Designing a minibinder against a Sulfuricurvum Fe-S oxidoreductase

The target, an Fe-S oxidoreductase from an unclassified Sulfuricurvum or possibly one domain of it: MQTVIPATATTPKITIDKSRNFFSFEGESFPEDVKAFFDPIMSPIESHLRSLNDSQVTFEFFLTYFNSASTKVFFNLFTLLEDVSEFNLINVDWKFHAEDDTAEEFGREFQEDLSNVNFNFVAI

The starting 65-residue minibinder: QNIEPEEFRKLLQKMDLKDILMIKNLVKNSGLEEGYKQRLLKAAKEVIAEKIKQIKREVFGEDYQ

Predicted starting complex, target first:
């Protein structure tokens, strides 16, 4: 079953497809209460990922800007991806507008501490 | 009227990442003289990199470099 959380003025569009192991984050992220917004989303994703073995998982990101608290959430997510990559094939597609060098740099910073996650940069 | 790039940098350093990104976009889309605009954009880019490093230290702990 695919779950789509629609974008708002302060939160990204989030797609969760556990049956296809596909997850997507698109837009802007600066919710007033980052924990209240992200905890109900990230907790089921973590449980699902930690239950997998010998699976292929794809995360897609197309983010324009986000606050410091959301950035911490994404760093913690990437740490989880590195953890589960020991038993699974983890792909991250980092999408960014070609003229947005800051968005590309964010992707490079997220990638910097990952050794076993396949990080793909997609200029659009 | 024109803030010095170093003073601009100091203002941005006091802001959250979201506000720095919004201001950088406003400068990018502004009618400012191109040489001056590029100096402000460079300052903003450097502050963003500093904020990312600070966030990494908060997530990974004090032994992160």
């Amino acid at each position: 079953m695919q779950t789509v959380i629609p974008a708002t003025a302060t939160t990204p569009k989030i797609t969760i497809d556990k049956s296809r192991n596909f997850f997507s984050f698109e837009g802007e992220s600066f919710p007033e209460d980052v924990k209240a917004f992200f905890d109900p989303i990230m907790s089921p994703i973590e449980s699902h990922l930690r239950s997998l073995n010998d699976s292929q998982v794809t995360f897609e990101f197309f983010l324009t800007y986000f606050n410091s608290a959301s950035t911490k959430v994404f760093f913690n997510l990437f740490t989880l991806l590195e953890d589960v990559s020991e038993f699974n094939l983890i792909n991250v597609d980092w999408k960014f507008h070609a003229e947005d060098d800051t968005a590309e740099e964010f992707g490079r910073e997220f990638q910097e501490d990952l050794s076993n996650v396949n990080f793909n940069f997609v200029a659009i | 009227q024109n803030i010095e790039p170093e003073e601009f940098r100091k203002l941005l350093q006091k802001m959250d990442l979201k506000d720095i990104l919004m201001i950088k976009n406003l400068v990018k889309n502004s009618g400012l003289e191109e040489g001056y605009k590029q100096r402000l954009l460079k300052a903003a880019k450097e502050v963003i990199a500093e904020k990312i490093k600070q966030i990494k230290r908060e997530v990974f702990g004090e032994d992160y470099q």

The target site spans the loop at Y65 and N67, a helix bearing S68, T71, K72 and F75, and a largely acidic stretch from D101 to D113 that includes F106. The binder meets it mainly with its second and third helices and starts as the running best. All structures and binding effects here are computed, and none has been tested experimentally.

What does I55L do in the binder's third helix? It is predicted to be tolerated, and the running best stands. Leucine keeps isoleucine's contacts with target S68, T71 and K72 but loses F75, while binder M22 leaves target Y65. A similarly sized aliphatic residue seems an adequate substitute.

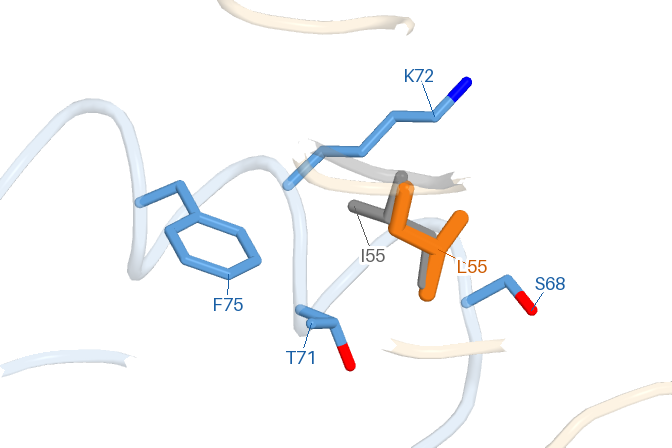
I55L beside target S68, T71, K72 and F75, with the old side chain gray, the new one orange and target residues blue. Each close-up shows one of several predicted models, with close polar atoms joined by dashes; the text goes by what most predictions agree on, which may be fewer bonds.

How does K56H/F60Y fare in the same helix? Computed binding is about level, so neither replacement is kept. Histidine trades lysine's salt bridges to target E109, E112 and D113 for hydrogen bonds to E109 and D113. Tyrosine stays against target F75 and adds a hydrogen bond to T79. Gains and losses may cancel.

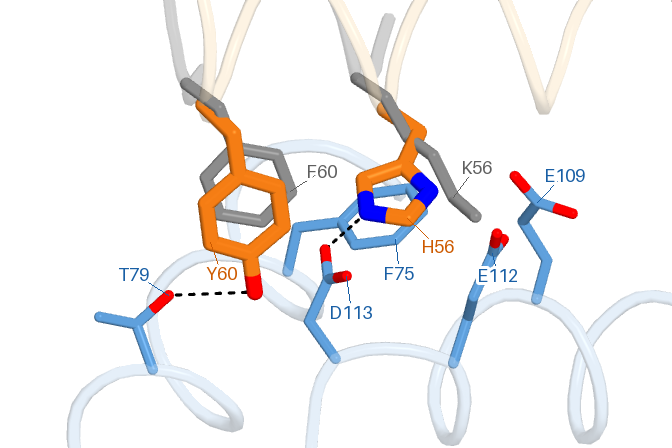
K56H/F60Y with target F75, T79, E109, E112 and D113.

What follows from L17M/I55W, in the second and third helices? Computed binding goes far down, and no reliable bound arrangement emerges. Binder L17 originally touches target N67 and F106, and I55 lies along the helix bearing T71. Tryptophan may be too bulky there, but either replacement could be responsible.

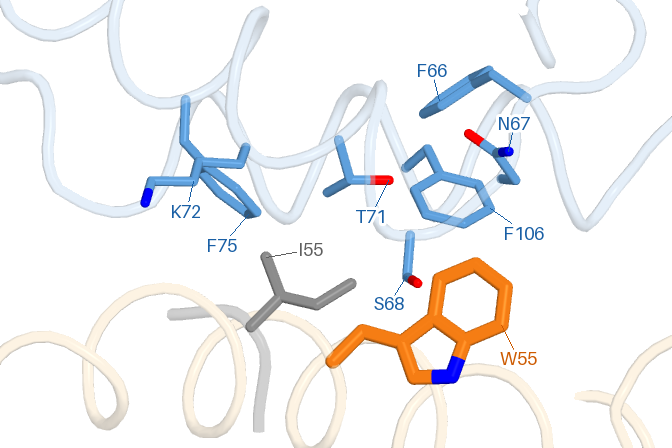
I55W near target S68, T71, K72 and F75.

What about L17A/E58V? This candidate comes out far behind in the prediction, also without a dependable placement. Alanine removes much of the side chain that meets target F106, and valine cannot form glutamate's salt bridge to target K72. Their separate effects are unknown.

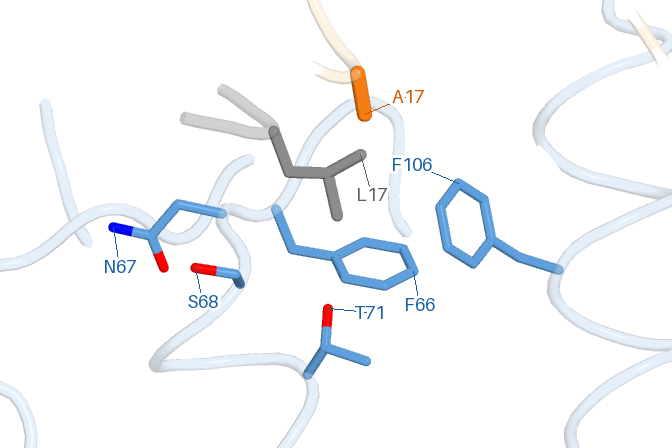
L17A near target N67, S68, T71 and F106.

How does N25H affect the second helix? The prediction hardly changes, and the starting design remains the running best. Asparagine has no consistent partner on the target, whereas histidine rests against target Y65, a contact that brings no evident benefit in this candidate.

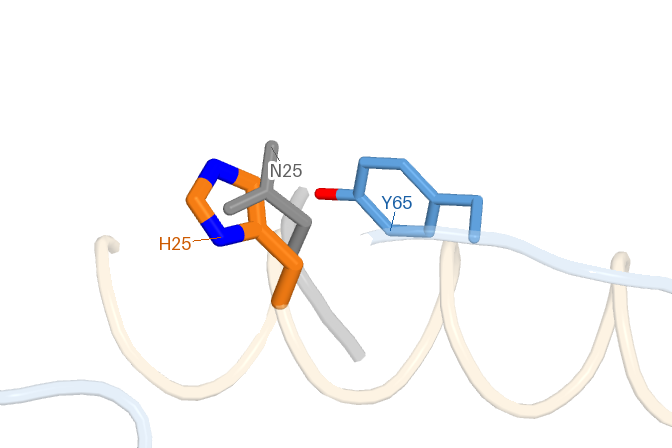
N25H beside target Y65.

What happens with V59R, late in the third helix? The modelled interface deteriorates. Valine sits against target K72 and F75. Arginine keeps F75, reaches N76 and hydrogen-bonds to T79, but leaves K72, against which binder E58 also stops nestling. A compact nonpolar group may suit this spot better than a long charged one.

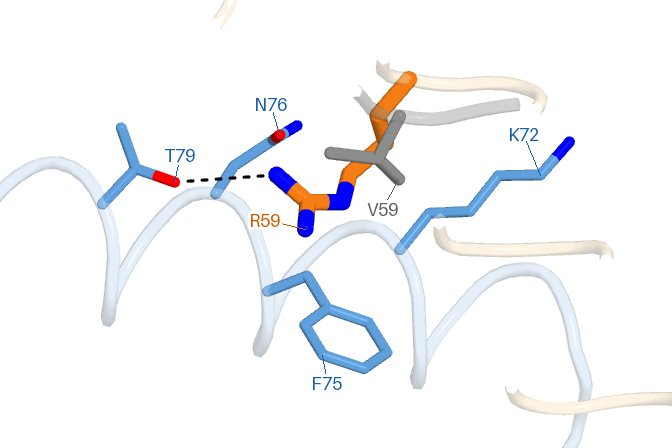
V59R among target K72, F75, N76 and T79.

Where does I52Y, in the middle of that helix, leave the design? It comes out behind in the prediction. Tyrosine retains isoleucine's contacts with target F106 and E109, adds F75 and hydrogen-bonds to the backbone of F106 and F110, while binder M22 loses target Y65. These contacts do not explain the decline, though the ring may be hard to accommodate.

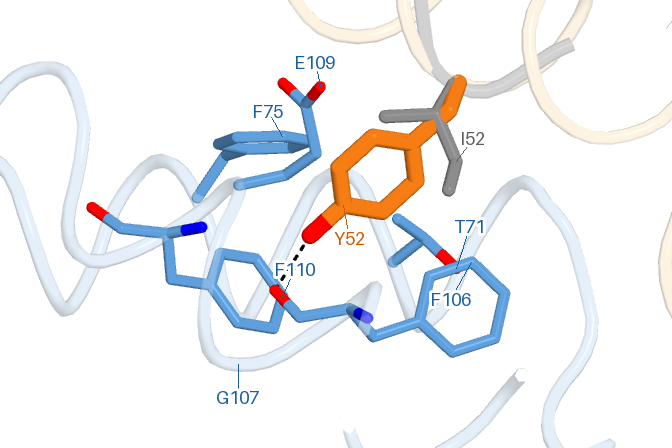
I52Y with target F75, F106, E109 and F110.

What is the effect of A49Q/V59Q, both in the third helix? The pair is predicted to be damaging. Binder Q49 only grazes target E105, where alanine has no regular contact. Q59 hydrogen-bonds to target N76 and the K72 backbone but gives up F75. This fits a nonpolar preference at 59, although Q49 may contribute.

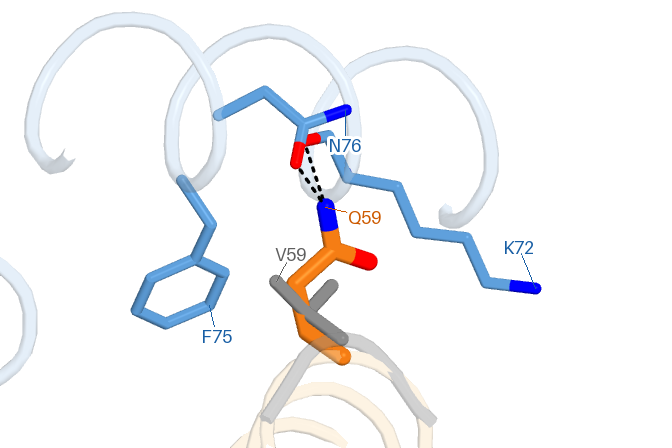
V59Q beside target K72, F75 and N76.

How does L21V play out in the second helix? It is predicted to be advantageous and becomes the running best. Valine touches the same target residues as leucine, Y65, T102 and F106, and binder K28 gains a salt bridge to target D101. The shorter side chain may let the helix settle more comfortably.

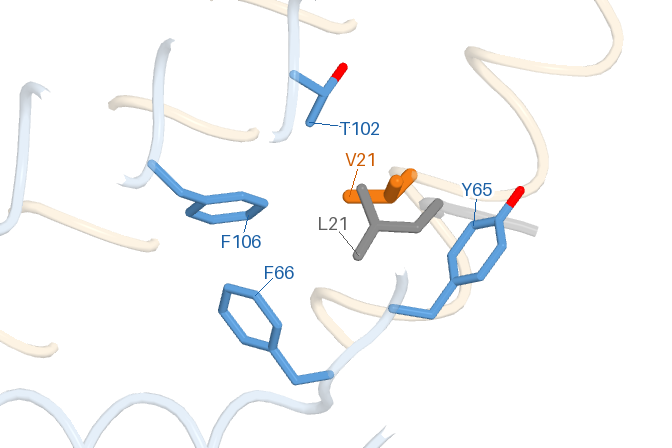
L21V against target Y65, T102 and F106.

What does N25H do with V21 in place? Computed binding goes up, and H25 joins the running best. In this background asparagine already hydrogen-bonds to target Y65. Histidine keeps that bond, leans on Y65 and adds a hydrogen bond to target D100. Since the same replacement makes little difference alongside L21, its value seems to depend on how the helix is seated.

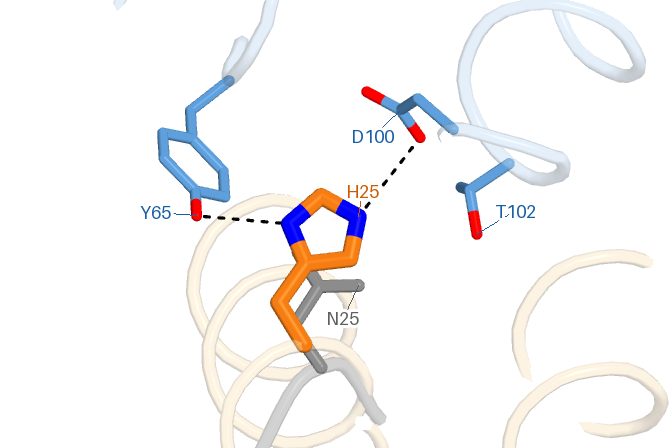
N25H with target Y65, D100 and T102.

What comes of L17Y, early in the second helix? The modelled interface deteriorates sharply. In the running best, leucine touches target T71 and F106. Tyrosine keeps F106 and hydrogen-bonds to the backbone of F66 and N67, but binder D16 loses target N67 and its bond to the S68 backbone, and binder V21 loses F106. The ring probably displaces its neighbors.

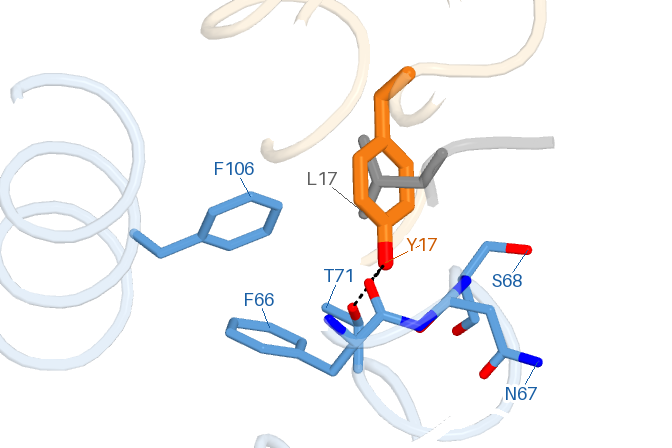
L17Y among target F66, N67, S68, T71 and F106.

How does I55H compare with the running best? It is predicted to be severely damaging. Histidine hydrogen-bonds to target S68 and keeps T71 and K72 but loses F75, while binder H25 loses target Y65 and D100. Leucine also loses F75 without penalty, so histidine's polarity or ring shape is the likelier cause.

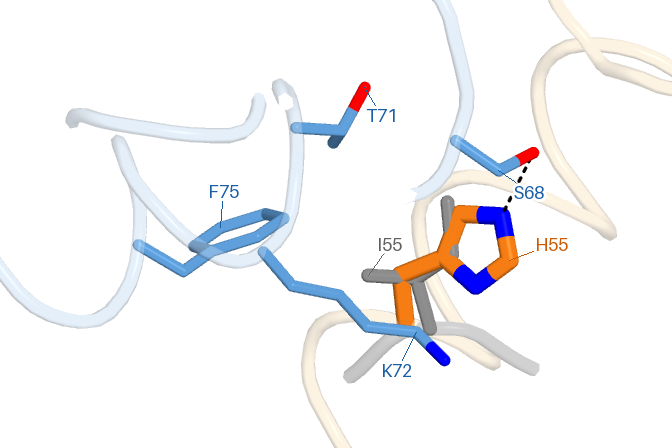
I55H beside target S68, T71, K72 and F75.

What difference does I52T make? Computed binding stays much the same, and isoleucine is retained. Threonine keeps target E109 and exchanges F106 for F75. Binder K53 gains a salt bridge to E109, while binder H25 and Y64 lose hydrogen bonds to the target. Position 52 appears to accept a small branched residue more readily than a large ring.

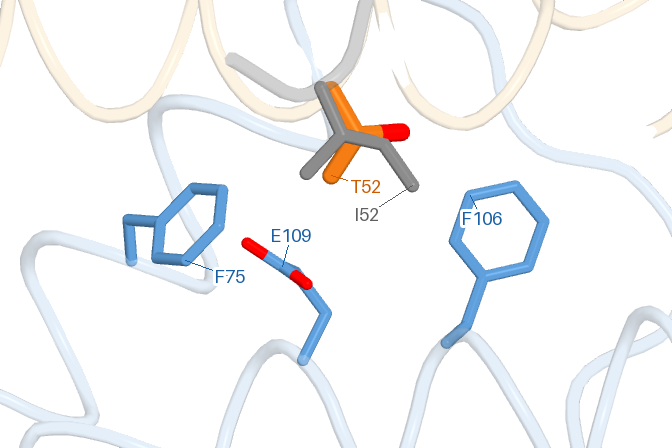
I52T with target F75, F106 and E109.

How does Y64R, in the binder's tail, turn out? Computed binding goes down. Tyrosine lies against target D113 and hydrogen-bonds to it, whereas arginine finds no lasting partner. A complementary charge on a flexible tail apparently does not ensure a salt bridge.

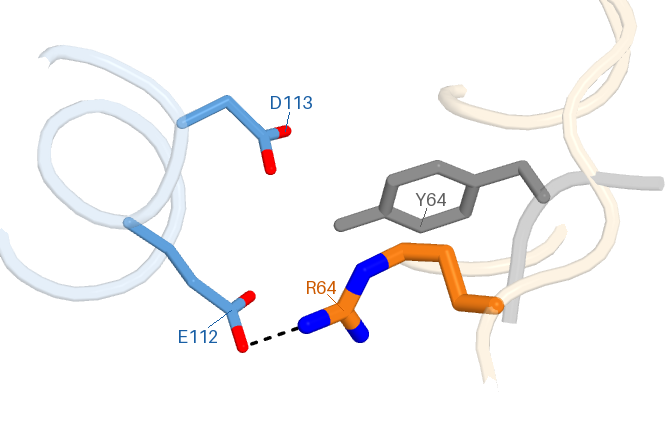
Y64R near target E112 and D113.

What results from E58D in the third helix? It is predicted to be tolerated, leaving the running best unchanged. Like glutamate, aspartate touches target K72 and forms a salt bridge with it, though binder K56 no longer rests against target E109. Either acid seems long enough.

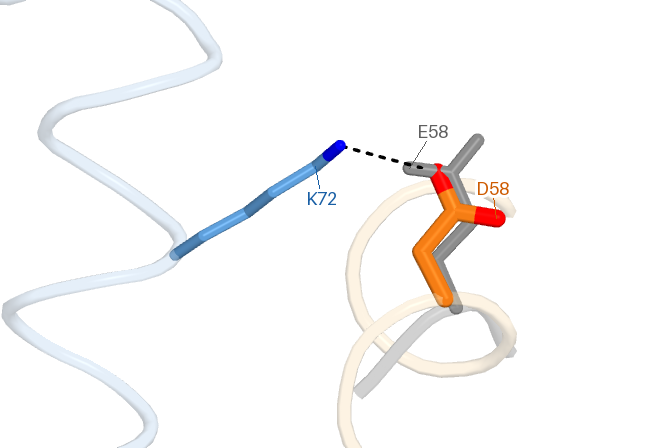
E58D beside target K72.

How do the adjacent replacements L17Y/K18F fare? They come out far behind in the prediction. Phenylalanine keeps lysine's contacts with target F30, Y65, F66 and N67. Tyrosine hydrogen-bonds to target T71 and the backbone from F66 to S68, but binder D16 and V21 suffer the same losses as with L17Y alone, suggesting that Y17 is the main problem.

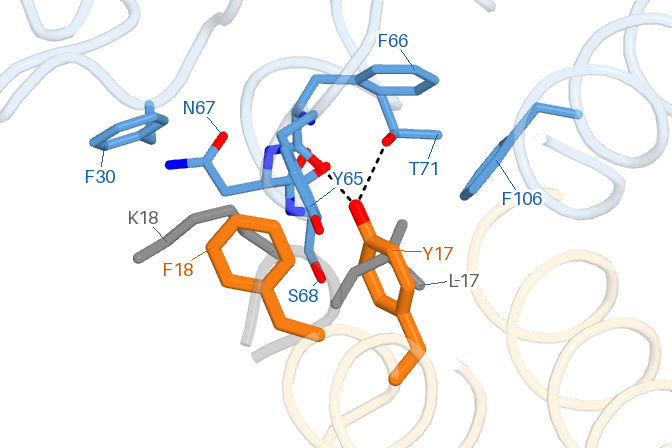
L17Y/K18F with target F30, Y65, F66, N67 and F106.

What does K18Y/M22I do in the second helix? The modelled interface improves, and both replacements enter the running best. The binder moves on the target: Y18 leaves lysine's partners F30 and N67, keeps Y65 and F66, reaches T102 and F106, and hydrogen-bonds to the T64 backbone. Binder residue 22 switches from target Y65 to T102, binder D19 now hydrogen-bonds to Y65, and binder K24 loses its salt bridge to target D101. An aromatic ring among the target's own rings may drive the gain, but neither replacement is tested alone.

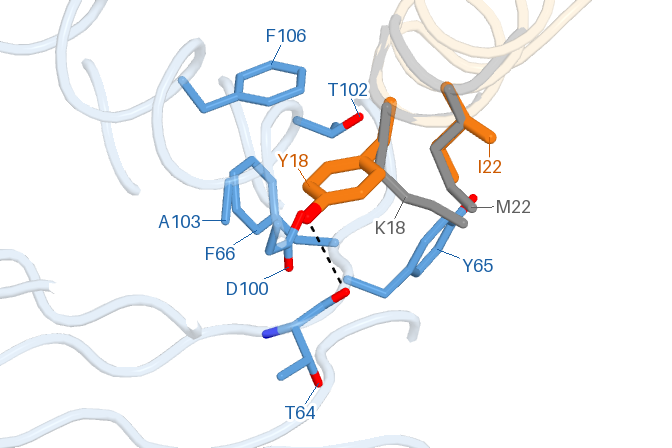
K18Y/M22I with target T64, Y65, F66, T102 and F106, the old binder laid onto the new pose.

The best design overall carries K18Y/L21V/M22I/N25H and comes out far ahead of the start in the prediction, with a confidently modelled interface: QNIEPEEFRKLLQKMDLYDIVIIKHLVKNSGLEEGYKQRLLKAAKEVIAEKIKQIKREVFGEDYQ

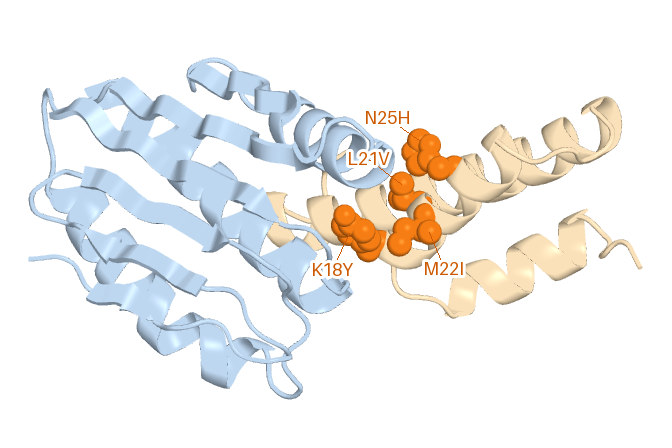
The final complex, with the target pale blue, the binder pale orange and side chains that differ from the start as orange spheres.

Against this target, the predictions favor a second helix fitted closely to Y65, F66, T102 and F106. That means leucine at binder position 17, compact valine at 21, and tyrosine at 18 together with isoleucine at 22. Polar residues line the edge: binder D16 and D19 hydrogen-bond to target S68 and Y65, while binder K24 and H25 end up engaging target E105.

On the third helix, the predictions favor aliphatic side chains at 55 and 59 near target F75, and a modestly sized branched one at 52. Binder K56 faces target E109, E112 and D113, though histidine is tolerated alongside Y60, and either acid at 58 pairs with target K72. The models argue against tyrosine at 17 or 52, histidine at 55, long polar residues at 59 and arginine at 64. Extra hydrogen bonds repeatedly fail to raise predicted binding when the side chain supplying them seems a poor fit.